# Shaping an antibody interface against a DUF4248 protein

The starting design was an antibody Fv directed at a DUF4248 domain-containing protein from Parabacteroides.

Target: MKPTTYSMKELSAMYFPHSSIRSAGVQLKRWFVYNKPLMQALTDAGYYNGQKILTPKQVTLVFDYLGEP

Starting design: VH: EVQLVESGGGLVQPGGSLRLSCAASGFTFSSYAMSWVRQAPGKGLEWVSLIYRSGDGTYYADSVKGRFTISRDNSKNTLYLQMNSLRAEDTAVYYCARILIKDQVHRFDVWGQGTLVTVSS VL: DIQMTQSPSSLSASVGDRVTITCQASQDVRTLLNWYQQKPGKAPKLLIYDASKLHTGVPSRFSGSGSGTDFTFTISSLQPEDIATYYCQQTYDTVWTFGQGTKVEIK

Every binding effect below is a prediction drawn from modeled structures, with nothing measured. Numbering runs sequentially along each chain; antibody residues carry VH or VL, and unprefixed residues belong to the target.

In CDR-H2, VH Tyr52 lay against Asp64 and Tyr65, and VH Tyr59 against Pro37 and Tyr65. VH Arg53 formed salt bridges with Asp64 and Glu68, and VH Asp56 with Lys57. CDR-H3 followed the target's C-terminal stretch, where VH Asp103 and VH Gln104 made backbone hydrogen bonds with Leu66 and rested on Trp31. VL reached Tyr34 and Lys36.

Each candidate was built from the working design, the best so far, and compared with it.

## VH Y59I/K102T

VH Y59I/K102T appeared to impair binding severely. VH Tyr59 had hydrogen-bonded to Tyr65, and VH Lys102 to the Glu68 backbone. Shorter, branched side chains might reach neither partner, but no reliable pose emerged to separate their effects.

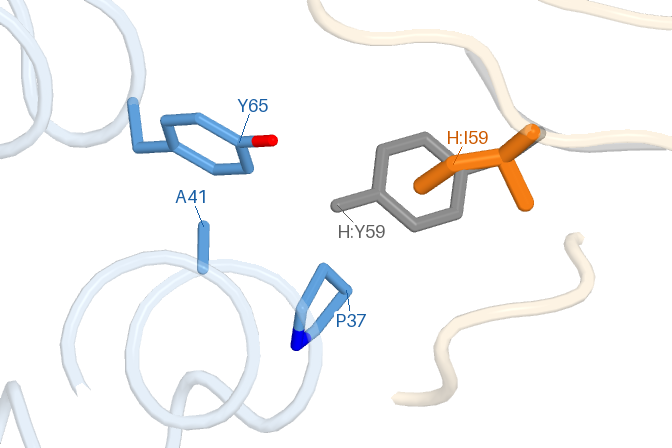
VH Y59I overlaid on the earlier pose near Pro37 and Tyr65, with the old side chain gray, the new one orange and target residues blue. The close-ups each come from a single predicted structure, whose polar contacts are dashed; the text follows the consensus of the predictions, so the two can differ.

## VH Y52W

With VH Y52W, the candidate was predicted to bind far more loosely. It could not be placed confidently. Tryptophan kept aromatic character, but may have been too bulky for the tyrosine's place against Asp64 and Tyr65.

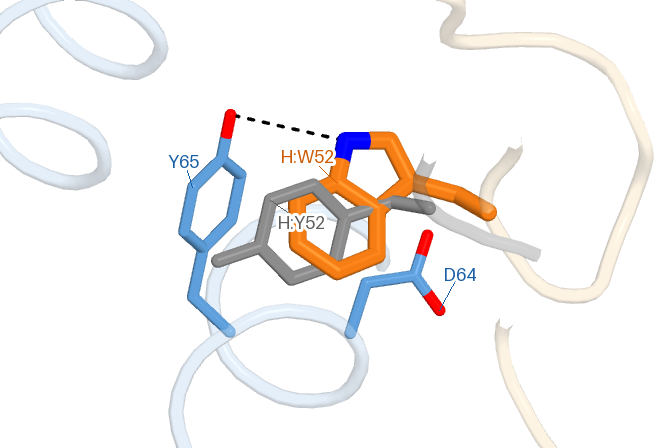
VH Y52W beside Asp64 and Tyr65.

## VH Y52E and VL Y92R

The model suggested that VH Y52E with VL Y92R left affinity far lower. The pose was uncertain, though both changes risked repulsion: glutamate replaced a ring touching Asp64, and arginine replaced one touching Lys36.

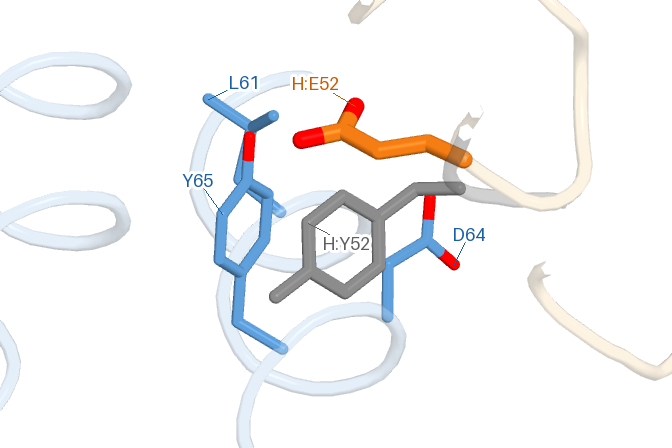
VH Y52E overlaid on the earlier pose near Leu61, Asp64 and Tyr65.

## VH Y52L/D103L

VH Y52L/D103L greatly undermined the predicted interaction. Leucine offered no flat ring for Asp64 and Tyr65 at VH 52, and removed a charge beside Trp31 at VH 103. Without a dependable pose, the cause remained open.

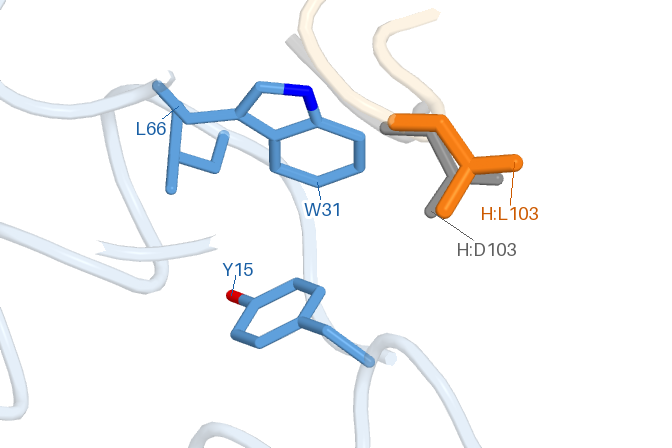
VH D103L near Tyr15, Trp31 and Leu66.

## VH H106Y

VH H106Y appeared to improve binding greatly. Histidine had hydrogen-bonded to the Tyr65 backbone; tyrosine kept that bond and added one to Asn35. Its longer reach probably let it bridge the two sites, outweighing lost packing between VL Tyr92 and Lys36. This became the working design.

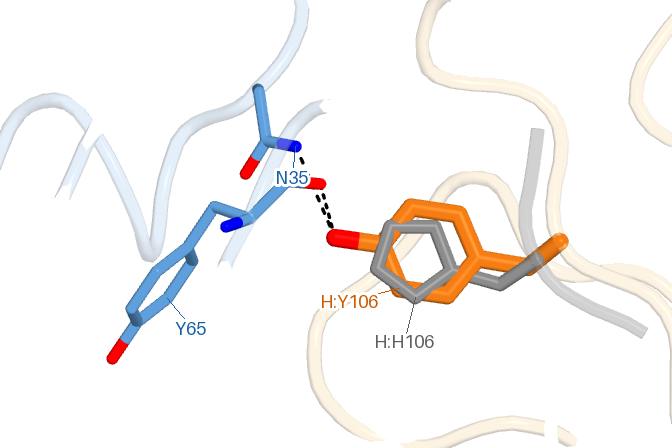
VH H106Y with Asn35 and Tyr65.

## VH D56F/Y59K

VH D56F/Y59K gave a much looser predicted binder. VH Asp56 had by now been lying on Leu61, uncomfortably near the like charge of Asp64; phenylalanine packed against Lys57, Thr60 and Leu61. VH Lys59 still touched Pro37 but lost the packing and hydrogen bond with Tyr65. Either change could have been responsible.

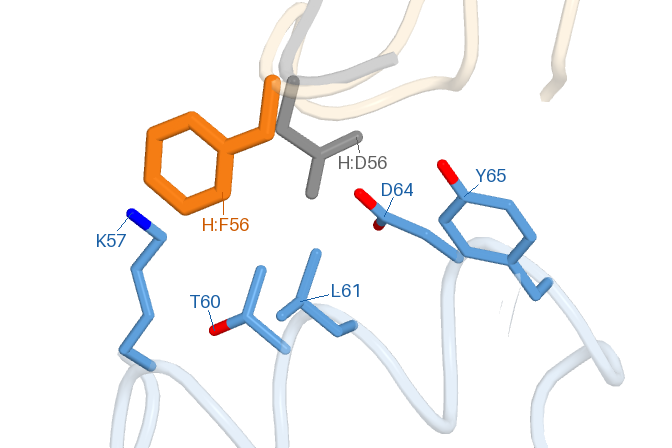
VH D56F among Lys57, Thr60, Leu61 and Asp64.

## VH D103R and VL L32Y

The model suggested that VH D103R with VL L32Y raised affinity. Arginine kept the aspartate's Trp31 and Leu66 contacts, added packing on Tyr15 and Pro69, and hydrogen-bonded to the Tyr15 backbone. Both it and VH Ile101 gained backbone bonds with Glu68. VH Asp56 regained its Lys57 salt bridge, and VH Gln104 bonded to Asn35.

VL Tyr32 only grazed Trp31 and Tyr34, where leucine had made no steady contact. This comparison could not divide the credit, and both changes were carried forward.

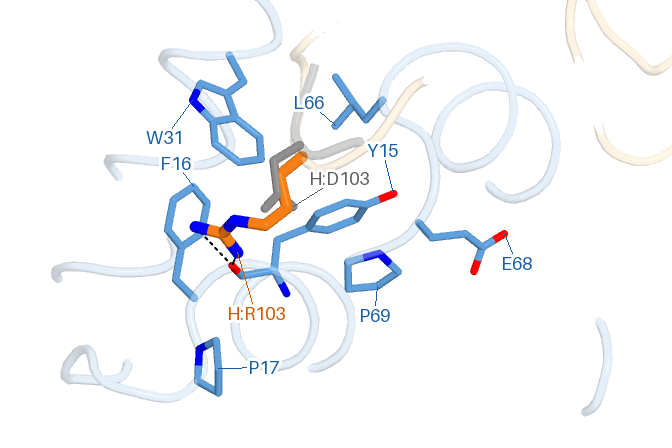
VH D103R among Tyr15, Trp31, Leu66, Glu68 and Pro69.

## VH Y59Q/K102F

VH Y59Q/K102F left the predicted interaction essentially undisturbed. Glutamine held Pro37 but released Tyr65, while VH Phe102, like the lysine, only brushed the target. Both backbone bonds to Glu68 also disappeared. The contacts did not explain why these losses were tolerated, and the working design stayed.

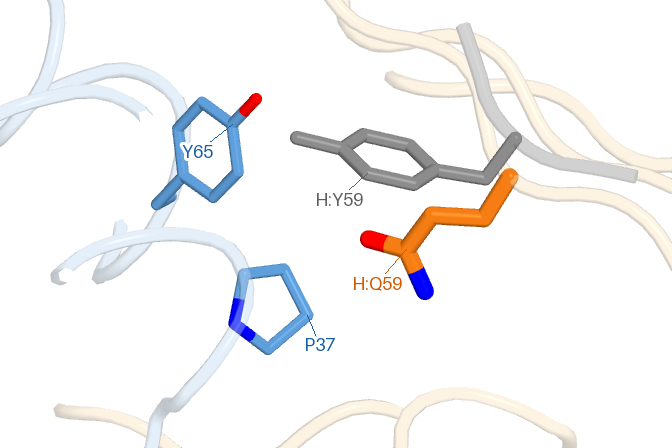
VH Y59Q beside Pro37 and Tyr65.

## VH R103I

VH R103I appeared to weaken binding sharply. Isoleucine retained Trp31 and Leu66 but lost Tyr15, Glu68 and Pro69, and the salt bridge from VH Asp56 to Lys57 broke. Made alone, this change showed that the arginine mattered, probably through its reach and hydrogen-bonding tip.

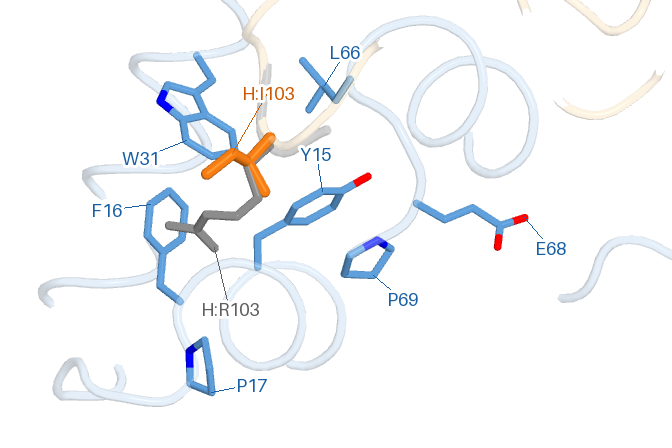
VH R103I among Tyr15, Trp31, Leu66, Glu68 and Pro69.

## VH R103W

VH R103W produced a looser binder in the model, though the drop was smaller than with isoleucine. Tryptophan likewise kept only Trp31 and Leu66. Bulk apparently could not replace a flexible, charged side chain reaching the Tyr15 backbone.

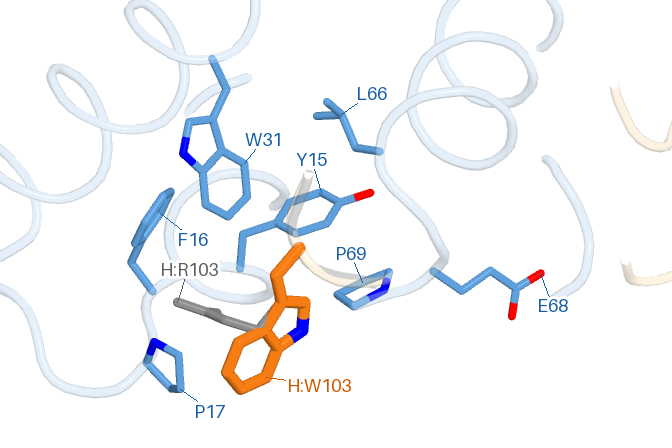
VH R103W near Tyr15, Trp31, Glu68 and Pro69.

## VH F108L and VL R30Y

The model suggested that VH F108L with VL R30Y left affinity higher. Neither residue at VH 108 made steady target contact, and VL Tyr30 packed on Tyr34 as arginine had. VH Ser54 lost its hydrogen bond to Asp64. Ring-to-ring packing or a subtle CDR-H3 adjustment might have helped, but the contacts did not account for the gain. Both changes joined the working design.

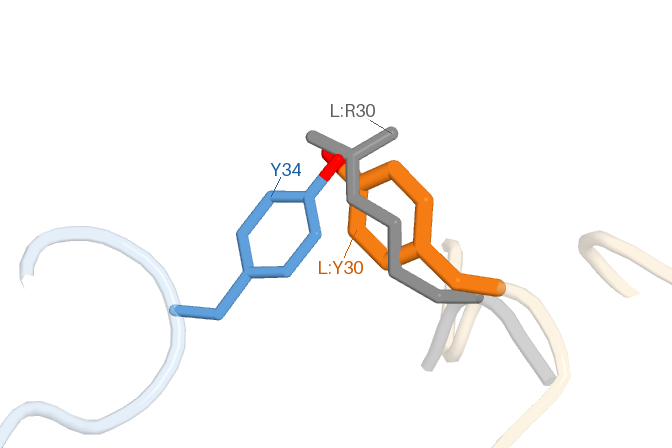
VL R30Y against Tyr34.

## VH Y59G

VH Y59G badly undermined the modeled interaction. Glycine gave up both Pro37 and Tyr65, and VH Tyr52 came away from Asp64. Since the glutamine candidate had held level, this position seemed to need a side chain, though not necessarily a ring.

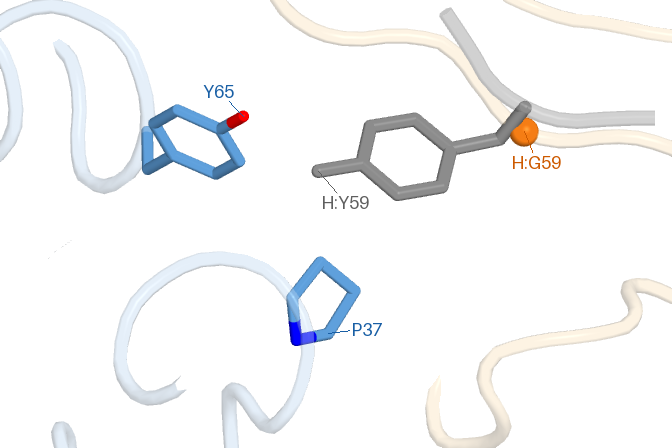
VH Y59G near Pro37 and Tyr65.

## VH Y52K/R103V

VH Y52K/R103V appeared to impair binding heavily. No trustworthy pose was found. Lysine might have complemented Asp64 but removed the ring against Tyr65, while valine lacked the length to span Tyr15 and Pro69.

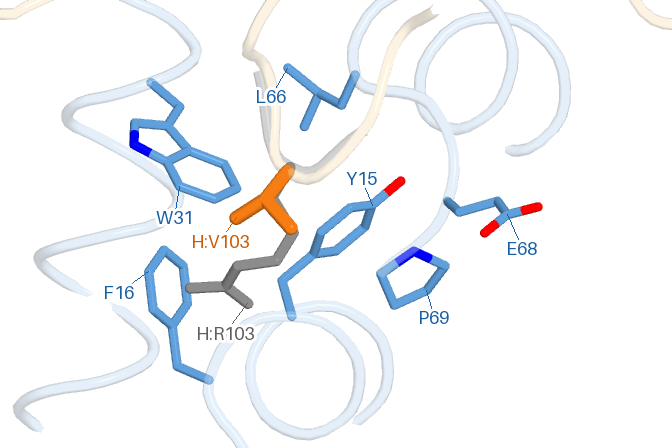
VH R103V overlaid on the earlier pose near Tyr15, Trp31 and Pro69.

## VH I101L/Y106N

With VH I101L/Y106N, predicted binding was far looser. The pose was unresolved. Asparagine was probably too short to bridge Asn35 and the Tyr65 backbone, and leucine reshaped a side chain that had rested on Leu66 and Gly67; their effects could not be separated.

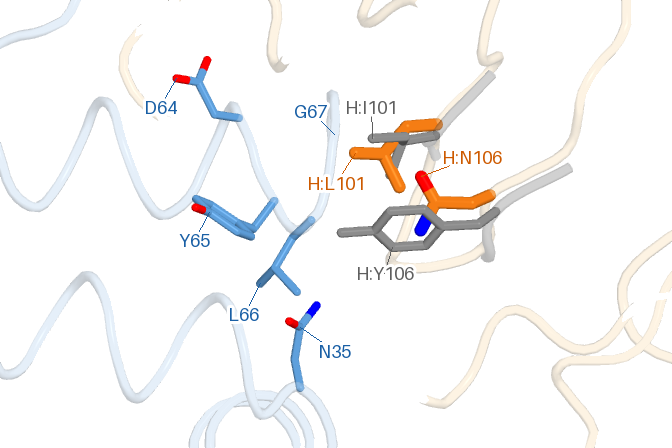
VH I101L/Y106N near Asn35, Tyr65, Leu66 and Gly67.

## VH Q104W

The model suggested that VH Q104W left affinity much lower. Tryptophan kept the packing on Trp31, Asn35 and Leu66 and added Tyr34, but lost the hydrogen bond to Asn35. VH Tyr106 lost its Asn35 bond too, and VL Tyr30 and VL Tyr32 left Tyr34. The large ring probably crowded its neighbors out.

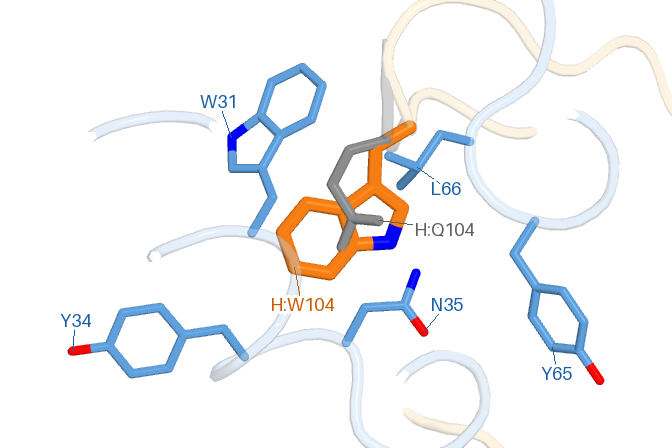
VH Q104W among Trp31, Tyr34, Asn35 and Leu66.

## VH R103N

VH R103N strongly undermined the predicted interaction. Asparagine kept Trp31 and Leu66 but lost Tyr15, Glu68 and Pro69. A new salt bridge between VH Arg53 and Glu68 did not compensate. Polarity without arginine's length and charge seemed insufficient.

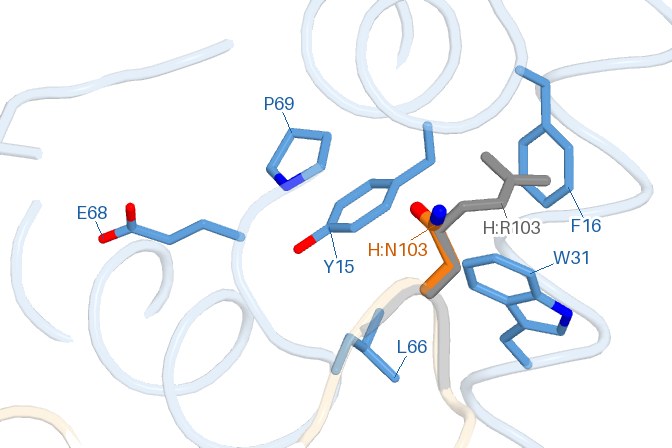
VH R103N near Tyr15, Trp31, Glu68 and Pro69.

## VH Q104H and VL T94Q

VH Q104H with VL T94Q appeared to impair binding. Histidine preserved glutamine's contacts, including the Asn35 hydrogen bond, and VL Gln94 touched Pro37 as threonine had. The contacts therefore left the decline unexplained.

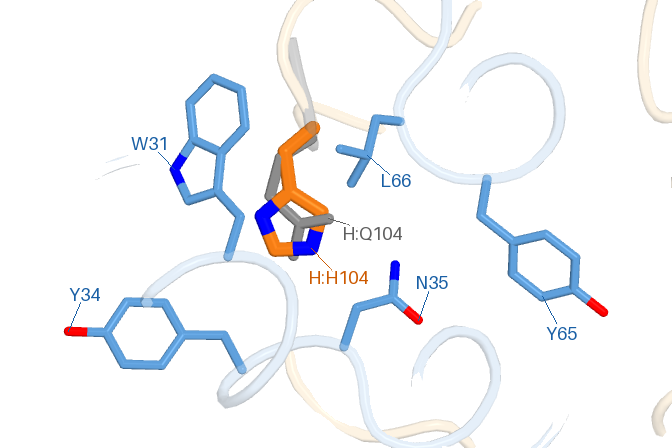
VH Q104H among Trp31, Asn35 and Leu66.

## VH Y59F/I101H

VH Y59F/I101H yielded a far looser predicted binder. Phenylalanine lacked the hydroxyl for bonding to Tyr65, and histidine brought a polar ring to Leu66 and Gly67. The glutamine candidate had tolerated losing that bond, which cast some suspicion on histidine, but no convincing pose settled the matter.

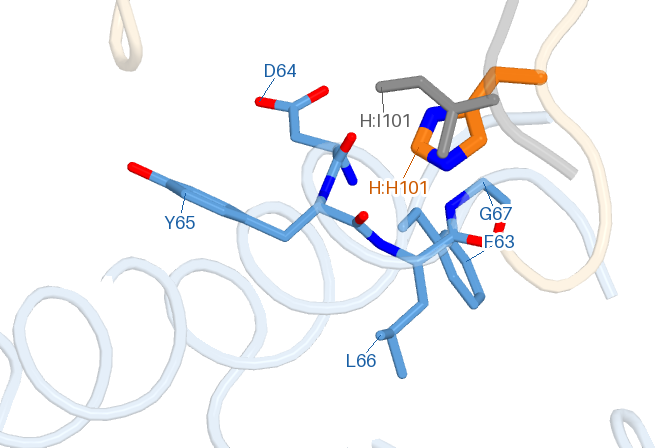
VH I101H near Tyr65, Leu66 and Gly67.

## The resulting design and the target's preferences

The best design carried VH D103R/H106Y/F108L and VL R30Y/L32Y. It was predicted to bind far better than the start, with a confidently modeled interface.

Final design: VH: EVQLVESGGGLVQPGGSLRLSCAASGFTFSSYAMSWVRQAPGKGLEWVSLIYRSGDGTYYADSVKGRFTISRDNSKNTLYLQMNSLRAEDTAVYYCARILIKRQVYRLDVWGQGTLVTVSS VL: DIQMTQSPSSLSASVGDRVTITCQASQDVYTYLNWYQQKPGKAPKLLIYDASKLHTGVPSRFSGSGSGTDFTFTISSLQPEDIATYYCQQTYDTVWTFGQGTKVEIK

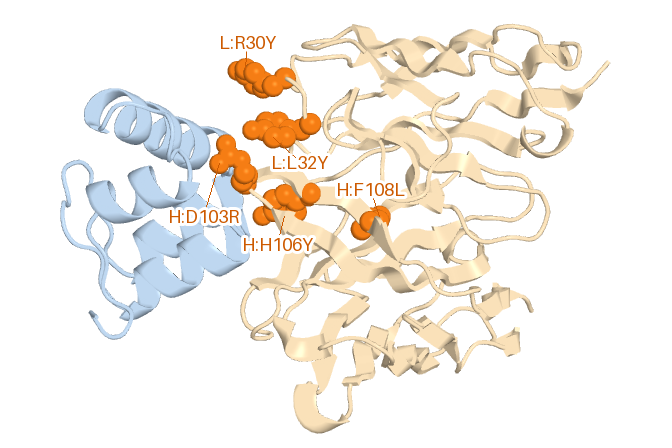
The final complex, with the target pale blue, the binder pale orange and side chains that differ from the start as orange spheres.

The predictions favored a CDR-H3 that bonded to the target backbone from Tyr65 to Glu68 while reaching outward: arginine at VH 103 toward Tyr15, glutamine at VH 104 between Trp31 and Asn35, and tyrosine at VH 106 bridging Asn35 and Tyr65. They also supported keeping isoleucine at VH 101 and tyrosines at VL 30 and 32 beside Tyr34, though these were never tested alone.

In CDR-H2, they favored tyrosine at VH 52, where every candidate with a replacement fared badly, and a side chain covering Pro37 at VH 59, with tyrosine the safest choice. Salt bridges from VH Arg53 to Asp64 and VH Asp56 to Lys57 completed that side.

The predictions argued against shorter or uncharged residues at VH 103, glycine at VH 59, and tryptophan at VH 52 or 104. Well-placed hydrogen bonds seemed to suit this target better than added hydrophobic bulk.